The binder covers a surface where a helix lies beside a pair of strands joined by a short loop, a largely hydrophobic patch with charged residues at its rim. The target is a putative restriction endonuclease domain-containing protein from Actinomycetes, possibly just one domain of it, and the binder is a 67-residue, three-helix miniprotein. All structures and binding outcomes here are computer predictions, not measurements.

Target sequence: MSAPAEHDTGRSSAPWLSEVLALPEEQLLGTRIEAVDGALLMSPAPTSSHQRLLQRLQRAMAPELPDDLELLPGVNVRCGESRLLSPDFVIVTCPDVATTWYPASEVLLAAEIESASTRVQDRIFEKALYAEALIPYYLLVDPEQEAATLYALADGDYLPHAKSEGGVLTLAEPVPAELDLRA

Starting binder: SELKEELEELLEELAEFLKEELGFSEEQIENIVNSFRFLAKIAGVEEAIKGAESFFDLAKRVAEKNQ

The predicted pose of the binder on its target:
Amino acid sequence: MSAPAEHDTGRSSAPWLSEVLALPEEQLLGTRIEAVDGALLMSPAPTSSHQRLLQRLQRAMAPELPDDLELLPGVNVRCGESRLLSPDFVIVTCPDVATTWYPASEVLLAAEIESASTRVQDRIFEKALYAEALIPYYLLVDPEQEAATLYALADGDYLPHAKSEGGVLTLAEPVPAELDLRA
Amino acid sequence: SELKEELEELLEELAEFLKEELGFSEEQIENIVNSFRFLAKIAGVEEAIKGAESFFDLAKRVAEKNQ
Repeated sequence: MSAPAEHDTGRSSAPWLSEVLALPEEQLLGTRIEAVDGALLMSPAPTSSHQRLLQRLQRAMAPELPDDLELLPGVNVRCGESRLLSPDFVIVTCPDVATTWYPASEVLLAAEIESASTRVQDRIFEKALYAEALIPYYLLVDPEQEAATLYALADGDYLPHAKSEGGVLTLAEPVPAELDLRA
Repeated sequence: SELKEELEELLEELAEFLKEELGFSEEQIENIVNSFRFLAKIAGVEEAIKGAESFFDLAKRVAEKNQ
């Protein structure tokens, strides 16, 4: 019988962070902090429902991945000198590299699963950040609507490239996949 | 100091813009503002002003594209 891992992670709580970020300390565990030009953007810890959907999407996309691509959850992406983002998952063009972050030039697709607390950030702000980083594809998933849109970069902006119908998103690019968004 | 007052005025303008033009939540805005105050503490007020101006310019570009 081993000690719970949360005892060690509880040591990472920082009262100053809860004061700076206006969050209860229990919500700081597992939060994602992204940096944009000196601003710190906080996302609360994902729910189990969010993580379950993430896992399902990864399983749907993984079978058709070519050997020169790799799908990874929870990695950091450097989107500029002072921009460090953490998409829910990415497809990278440099497999089998041991690293704590990827440059945006090695990211083919960034994906975000919306929550109520991050909806504006995901739909408006991070979409622009990934576009400015020249990431070719951006996948935005709305679990409440059981919908998703794949955006493709064109002339510095993301344009809708594929949209879900009836809770299913069918992709031919960047990798063939059928993403079932239904609960 | 003068620079600290300039930073606080800039942050007030940024906060209002994020709320009114981009619909950021009060919690997100507070986190952003406090992160620039923290940057001012660790790297200097001029560095925080530069970062806040860059972030504000980004926010303006995002707002224009969503018109």

At the outset, the binder's second helix runs along the target strand carrying Ala39, Leu40 and Leu41. Its third helix reaches from the target's Asp37 loop to the helix bearing Ile124, Phe125, Leu129 and Glu132. Each variant is made from the best design so far and compared with it.

## Val62→Thr

With Val62→Thr in the binder's third helix, predicted binding stays put. Valine rests against the target's Ile124 and Phe125, and threonine, which has nearly the same branched shape, does likewise. The site seems to tolerate a hydroxyl in place of a methyl without profiting from it, so valine stays.

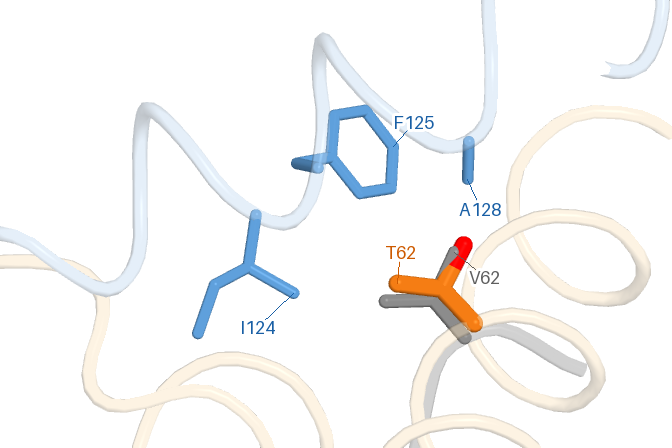
Val62→Thr beside the target's Ile124, Phe125 and Ala128, with the old side chain gray, the new one orange and target residues blue. The close-ups each come from a single predicted structure, whose polar contacts are dashed; a bond that most other predictions lack is treated as absent in the text.

## Leu58→Phe

Leu58→Phe modifies the binder a turn earlier in that helix, and its predicted affinity rises. Leucine touches the target's Phe125 and Leu129; phenylalanine keeps both and extends to Ala128 and Glu132. The broad ring probably covers this face of the target helix more completely. This variant becomes the best design so far.

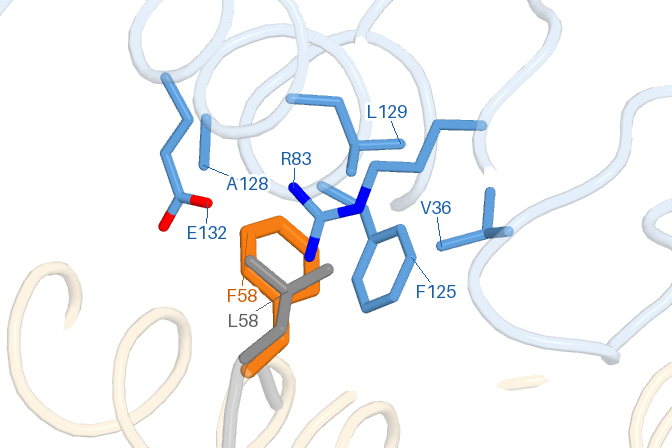
Leu58→Phe among the target's Val36, Arg83, Phe125, Ala128, Leu129 and Glu132.

## Ser54→Trp

The predicted outcome for Ser54→Trp, against the best design so far, is a large loss. In the binder's third helix, serine donates a hydrogen bond to the target's Asp37. Tryptophan leans on Val36 and Asp37 without making that bond, and the whole binder shifts. Its Ser35 trades a hydrogen bond to the target's Leu40 backbone for one to Met42, and both Ser35 and Ile32 leave the target's Ala39. The indole is apparently too bulky for the original fit, and serine is kept.

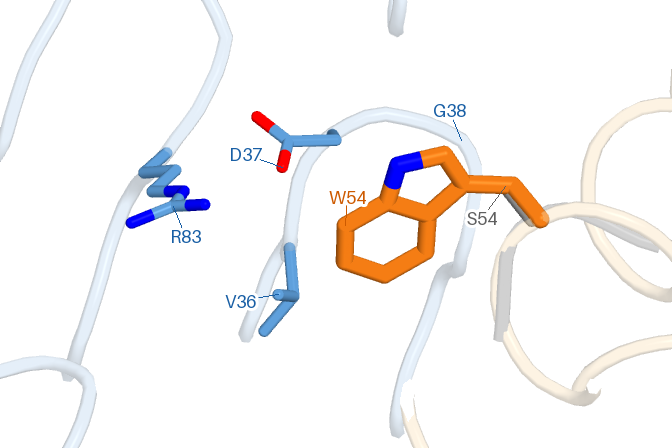
Ser54→Trp near the target's Val36, Asp37, Gly38 and Arg83, with the old binder laid onto the new pose.

## Ser35→His and Arg61→Asn

If Ser35→His and Arg61→Asn are introduced together, predicted binding is severely impaired. Ser35, in the binder's second helix, sits against the target's Ala39 and Leu40 and hydrogen-bonds to the Leu40 backbone. Arg61, in the third, forms a salt bridge with the target's Glu132, though it also lies near the positively charged Arg83.

The variant cannot be placed reliably on the target, so there are no new contacts to read. Histidine may crowd the strand, and asparagine cannot make a salt bridge, but their effects cannot be separated. Neither is kept.

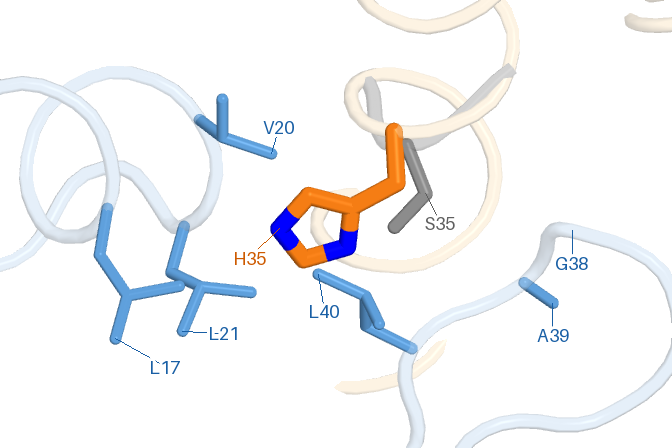
Ser35→His near the target's Val20, Leu21, Gly38, Ala39 and Leu40, with the variant laid onto the earlier design's pose.

## Val62→Tyr

Val62→Tyr makes predicted binding weaker. Tyrosine hydrogen-bonds to the backbone of the target's Ile124 and touches Ile124 and Ala128, but gives up valine's contact with Phe125. Elsewhere, the binder's Asn66 loses Ile124, while its Ser35 gains a bond to the target's Gly38 backbone. Since threonine is tolerated, the likely problem is size, with the added hydrogen bonds failing to pay for disturbed packing. Valine remains.

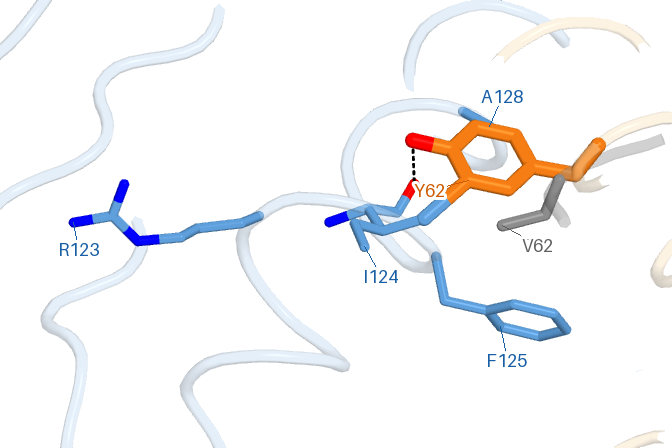
Val62→Tyr beside the target's Arg123, Ile124, Phe125 and Ala128.

## Phe58→Gln

With Phe58→Gln, predicted binding drops sharply. Glutamine still touches the target's Phe125 and Leu129 and adds a hydrogen bond to Glu132, but it no longer covers Ala128. Leu22, in the binder's first helix, also comes away from Phe125. A flexible amide is probably a poor substitute for a ring on this hydrophobic surface, and phenylalanine is retained.

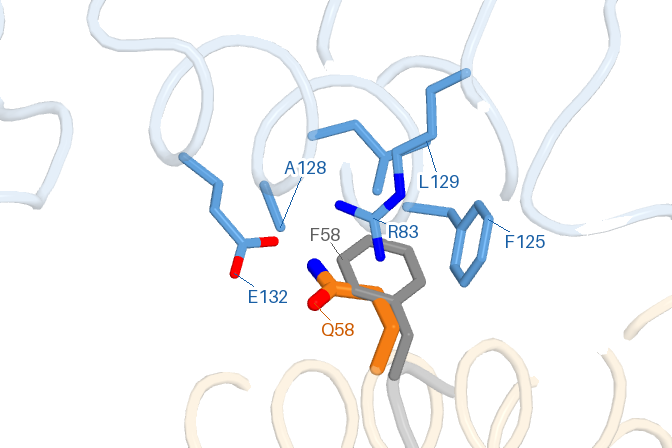
Phe58→Gln among the target's Arg83, Phe125, Ala128, Leu129 and Glu132.

## Phe55→Ser

Phe55→Ser alters the binder's third helix, and predicted affinity falls steeply. Phenylalanine bridges the two parts of the site, touching Val36, Ala39 and Leu41 on the target's strands and Phe125 on its helix. With serine, the model finds no trustworthy arrangement of the complex. Removing the ring presumably hollows out the center of the interface, so Phe55 stays.

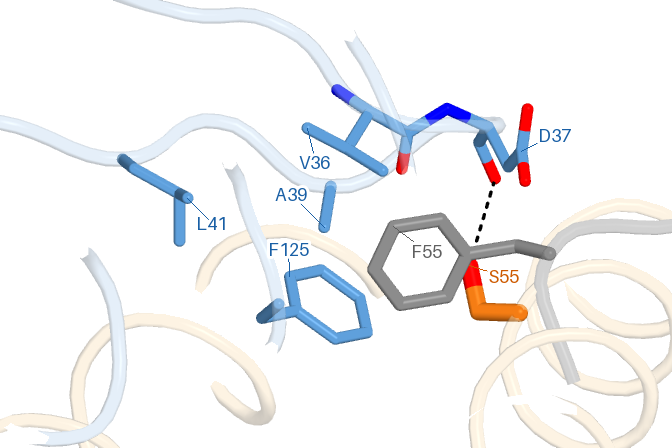
Phe55→Ser with the target's Val36, Asp37, Ala39, Leu41 and Phe125.

## Asn31→Val

For Asn31→Val, in the binder's second helix, the predicted outcome is a wash. Asparagine only grazes the target's Leu40 and Met42, whereas valine settles against both, and the binder's Phe55 picks up a contact with the target's Asp37. Valine suits those nonpolar neighbors, but the added contact evidently counts for little. The mutation is not carried forward.

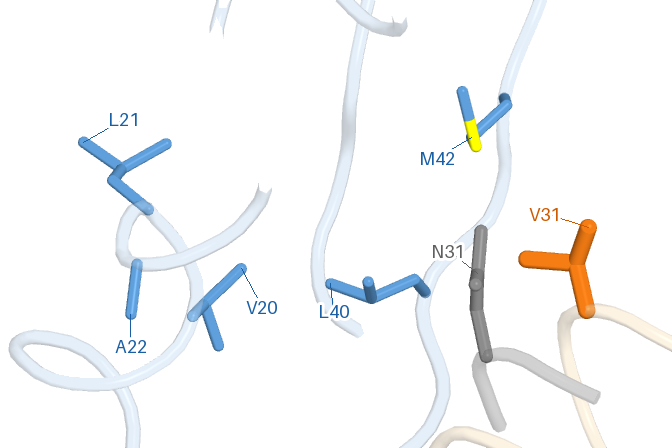
Asn31→Val near the target's Val20, Leu21, Ala22, Leu40 and Met42.

## Phe24→Trp

If Phe24→Trp is made in the loop after the binder's first helix, essentially no change in binding is expected. Phenylalanine touches the target's Gln121 and Phe125, and tryptophan holds on to Phe125 alone. There seems to be room for a larger ring but no reward for it, and Phe24 is kept.

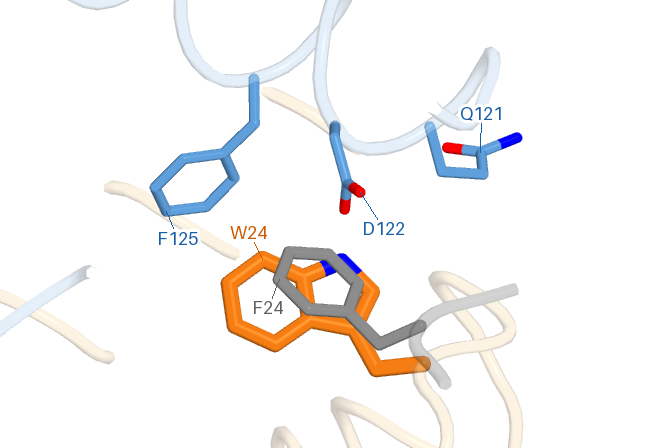
Phe24→Trp beside the target's Gln121, Asp122 and Phe125.

## Asn31→Phe and Phe58→Arg

Together, Asn31→Phe and Phe58→Arg make predicted binding much weaker. The binder's Phe31 spreads over the target's Ile33, Leu40, Leu41 and Met42, well beyond asparagine's glancing contact. Its Arg58 keeps Leu129 and forms a salt bridge with Glu132, but leaves Phe125 and Ala128 and brings positive charge near the target's Arg83.

The binder's Leu22 and Phe24 also lose Phe125, and its Ile32 loses Ala39, although its Gln28 gains a hydrogen bond to the target's Gln121. The glutamine result makes position 58 the likelier culprit, but this variant cannot establish that. Both mutations are dropped.

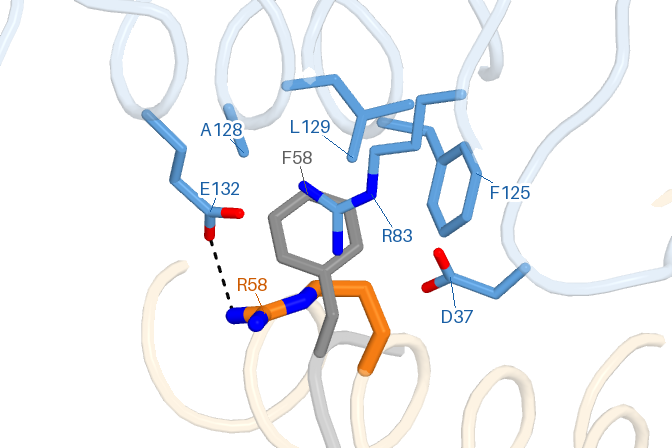
Phe58→Arg among the target's Asp37, Arg83, Phe125, Ala128, Leu129 and Glu132.

## Ile42→Lys

With Ile42→Lys, in the binder's second helix, predicted binding goes up. Neither side chain makes a lasting contact with the target. The visible change lies elsewhere, where the binder's Ser35 gains a hydrogen bond to the target's Gly38 backbone. That bond also appears with Val62→Tyr, so it is no guarantee of improvement, and the contacts do not fully explain the gain. Lys42 joins Phe58 in the best design so far.

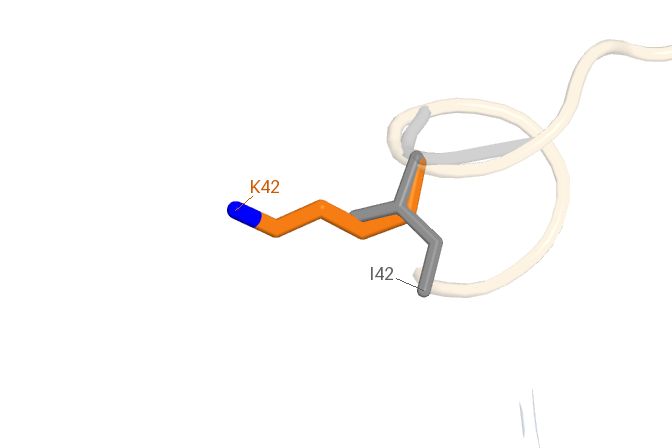
Ile42→Lys, with the old binder laid onto the new pose and no target residue close enough to draw.

## Phe24→Leu

Phe24→Leu changes the binder's loop, and predicted affinity holds steady. Leucine meets the target's Phe125 as phenylalanine does. The binder's Phe58 loses a contact with the target's Arg83, and its Asn66 one with Ile124, at no clear cost. Taken with tryptophan, this suggests that position 24 accepts hydrophobic side chains of varied size, aromatic or not. Phenylalanine stays.

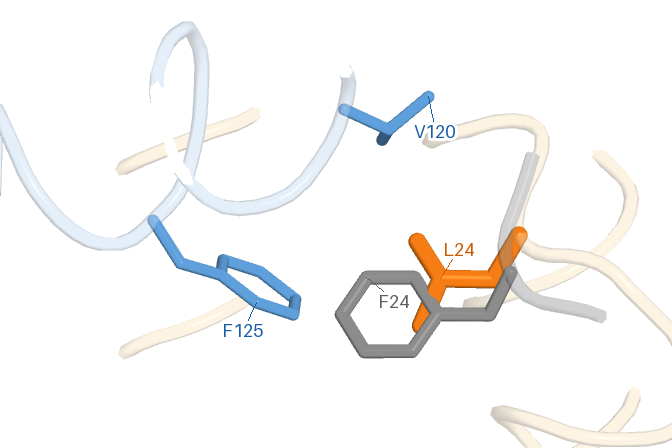
Phe24→Leu beside the target's Val120 and Phe125.

## Phe58→His

Measured against the best design so far, Phe58→His gives a large loss in predicted binding. Histidine keeps the packing against the target's Phe125, Ala128 and Leu129, and hydrogen-bonds to Glu132 and the Phe125 backbone. However, the binder's Leu22 again leaves Phe125, and its Ser35 loses the bond to the target's Gly38.

A ring alone is evidently not enough. Across leucine, phenylalanine, glutamine, histidine and the paired arginine mutation, the consistent reading is that this site favors nonpolar bulk over polar bonds. Phe58 is retained.

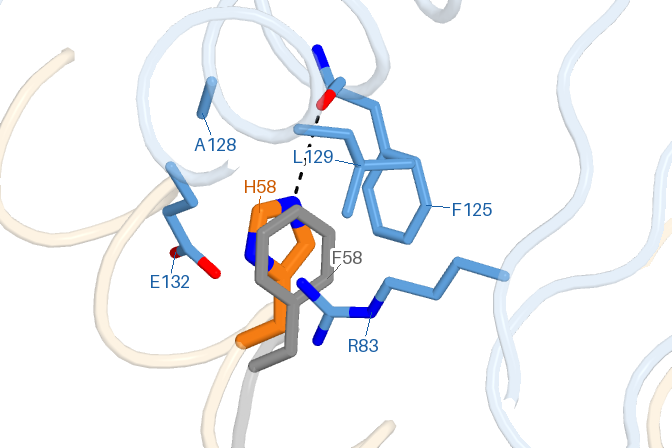
Phe58→His among the target's Arg83, Phe125, Ala128, Leu129 and Glu132.

## Gly23→Gln and Phe38→Gly

If Gly23→Gln and Phe38→Gly are introduced together, predicted binding improves. The binder's position 23, in the loop after the first helix, has no persistent target contact with either residue. Its Phe38, in the second helix, only brushes the target's Glu19, and glycine gives up even that. The binder's Phe58 also loses touch with the target's Arg83. These contacts do not explain the gain, and neither mutation can be credited alone. Both enter the best design so far.

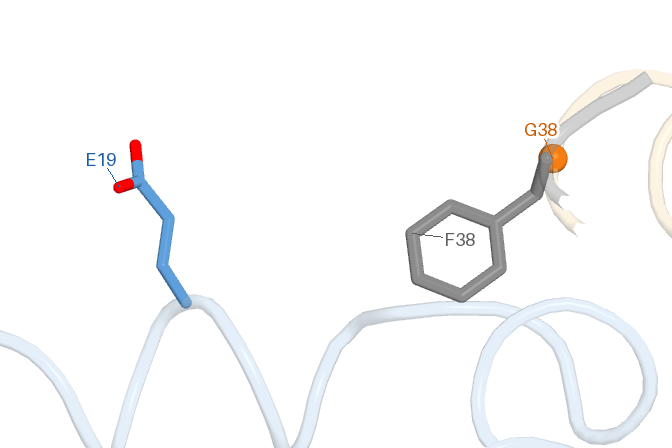
The binder's Phe38→Gly near the target's Glu19.

## Gly51→Ala

Gly51→Ala, in the binder's third helix, makes predicted binding weaker. Both residues just skim the target's Asp37, but their neighbors respond to the change. The binder's Ser54 loses its hydrogen bond and packing with Asp37, and its Phe36 loses contact too, while its Phe55 moves against that residue. Even a methyl group appears enough to unsettle the fit around the target loop, so glycine is kept.

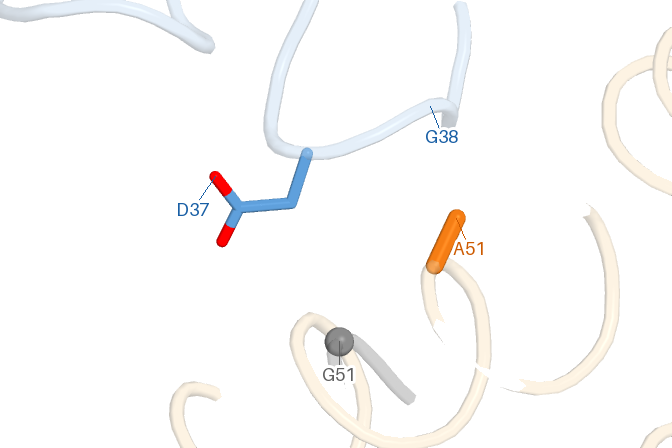
Gly51→Ala beside the target's Asp37 and Gly38.

## Gly38→Arg and Leu39→Val

With Gly38→Arg and Leu39→Val in the binder's second helix, predicted binding goes down. Arginine makes slight contact with the target's Leu40, where glycine made none. Valine packs against the target's Trp16, whereas leucine grazed the target's Gly38. Arginine finds no acidic partner, and valine is less favorable than leucine in a helix, but the contacts single out neither as the cause. The pair is discarded.

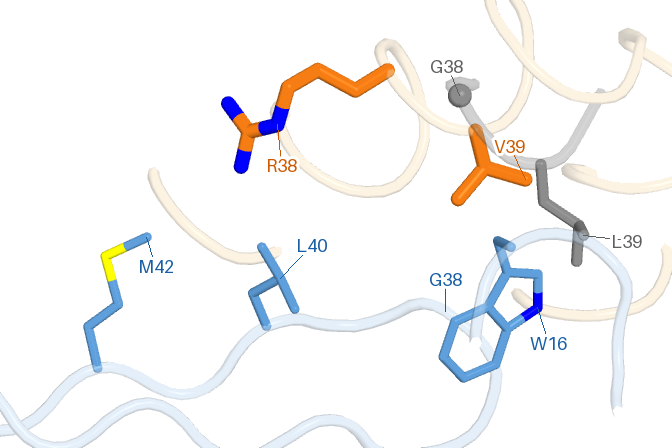
The binder's Gly38→Arg and Leu39→Val near the target's Trp16, Gly38, Leu40 and Met42.

## Gln28→His and Asn66→Tyr

Gln28→His and Asn66→Tyr modify the binder's second and third helices, and predicted affinity falls. Glutamine hydrogen-bonds to the target's Gln121, while histidine loses that bond and merely brushes Asp122. Tyrosine rests on the target's Ile124 as asparagine does, but the binder's Val62 loses its own contact there. Either the missing bond or crowding at Ile124 could be responsible, and neither mutation is kept.

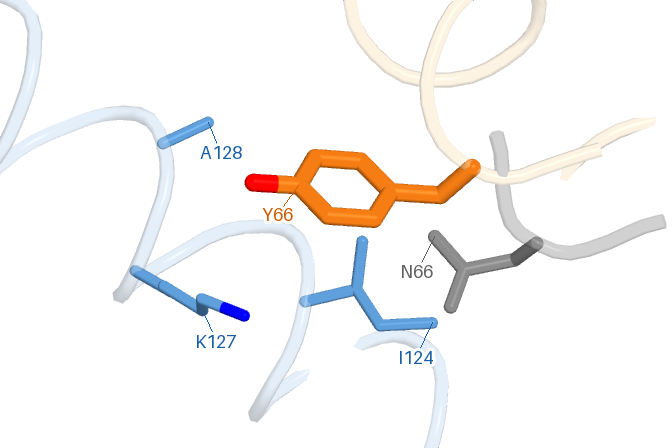
Asn66→Tyr beside the target's Ile124, Lys127 and Ala128.

## What the target favors

The best design overall carries Gly23→Gln, Phe38→Gly, Ile42→Lys and Leu58→Phe. It is predicted to bind far better than the starting binder, with a confidently modelled interface.

Final binder: SELKEELEELLEELAEFLKEELQFSEEQIENIVNSFRGLAKKAGVEEAIKGAESFFDFAKRVAEKNQ

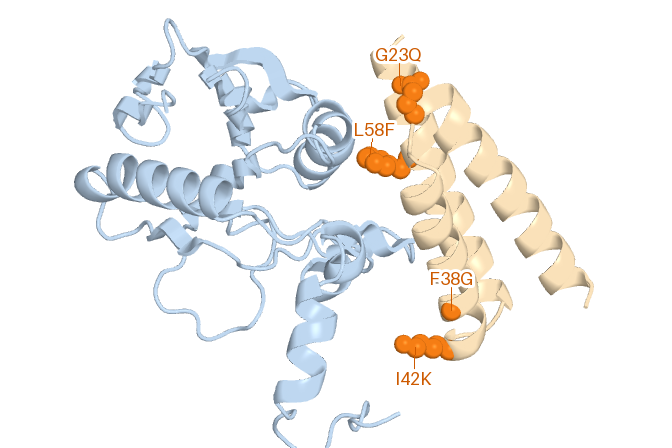
The whole final complex, with the target pale blue, the binder pale orange and side chains that differ from the start as orange spheres.

The predictions favor a hydrophobic center built around the target's Phe125. The binder's Phe55 links it to the strands, and Phe58 covers the adjoining helix face. Binder positions 22, 24 and 62 complete the cluster, with latitude among hydrophobic side chains at 24 and a preference for a compact one at 62.

Along the target's strands and loop, they favor a close fit, with the binder's Ile32 and Phe36 providing packing. Small residues suit the tight spots: Gly51 and the hydrogen-bonding Ser54 beside the target's Asp37, and probably Ser35 against the Gly38 and Leu40 backbone. At the rim, the design pairs its Gln28, Arg61 and Lys65 with the target's Gln121, Glu132 and Asp157, respectively, though none of these pairs is tested alone.

The changes to avoid, on these predictions, are polar side chains at binder position 58, loss of the ring at 55, and added bulk at 51, 54 or 62. New hydrogen bonds do not appear to compensate for disturbed hydrophobic packing. Positions with little or no target contact still deserve attention, since predicted gains also come from Ile42→Lys and the paired mutations at 23 and 38.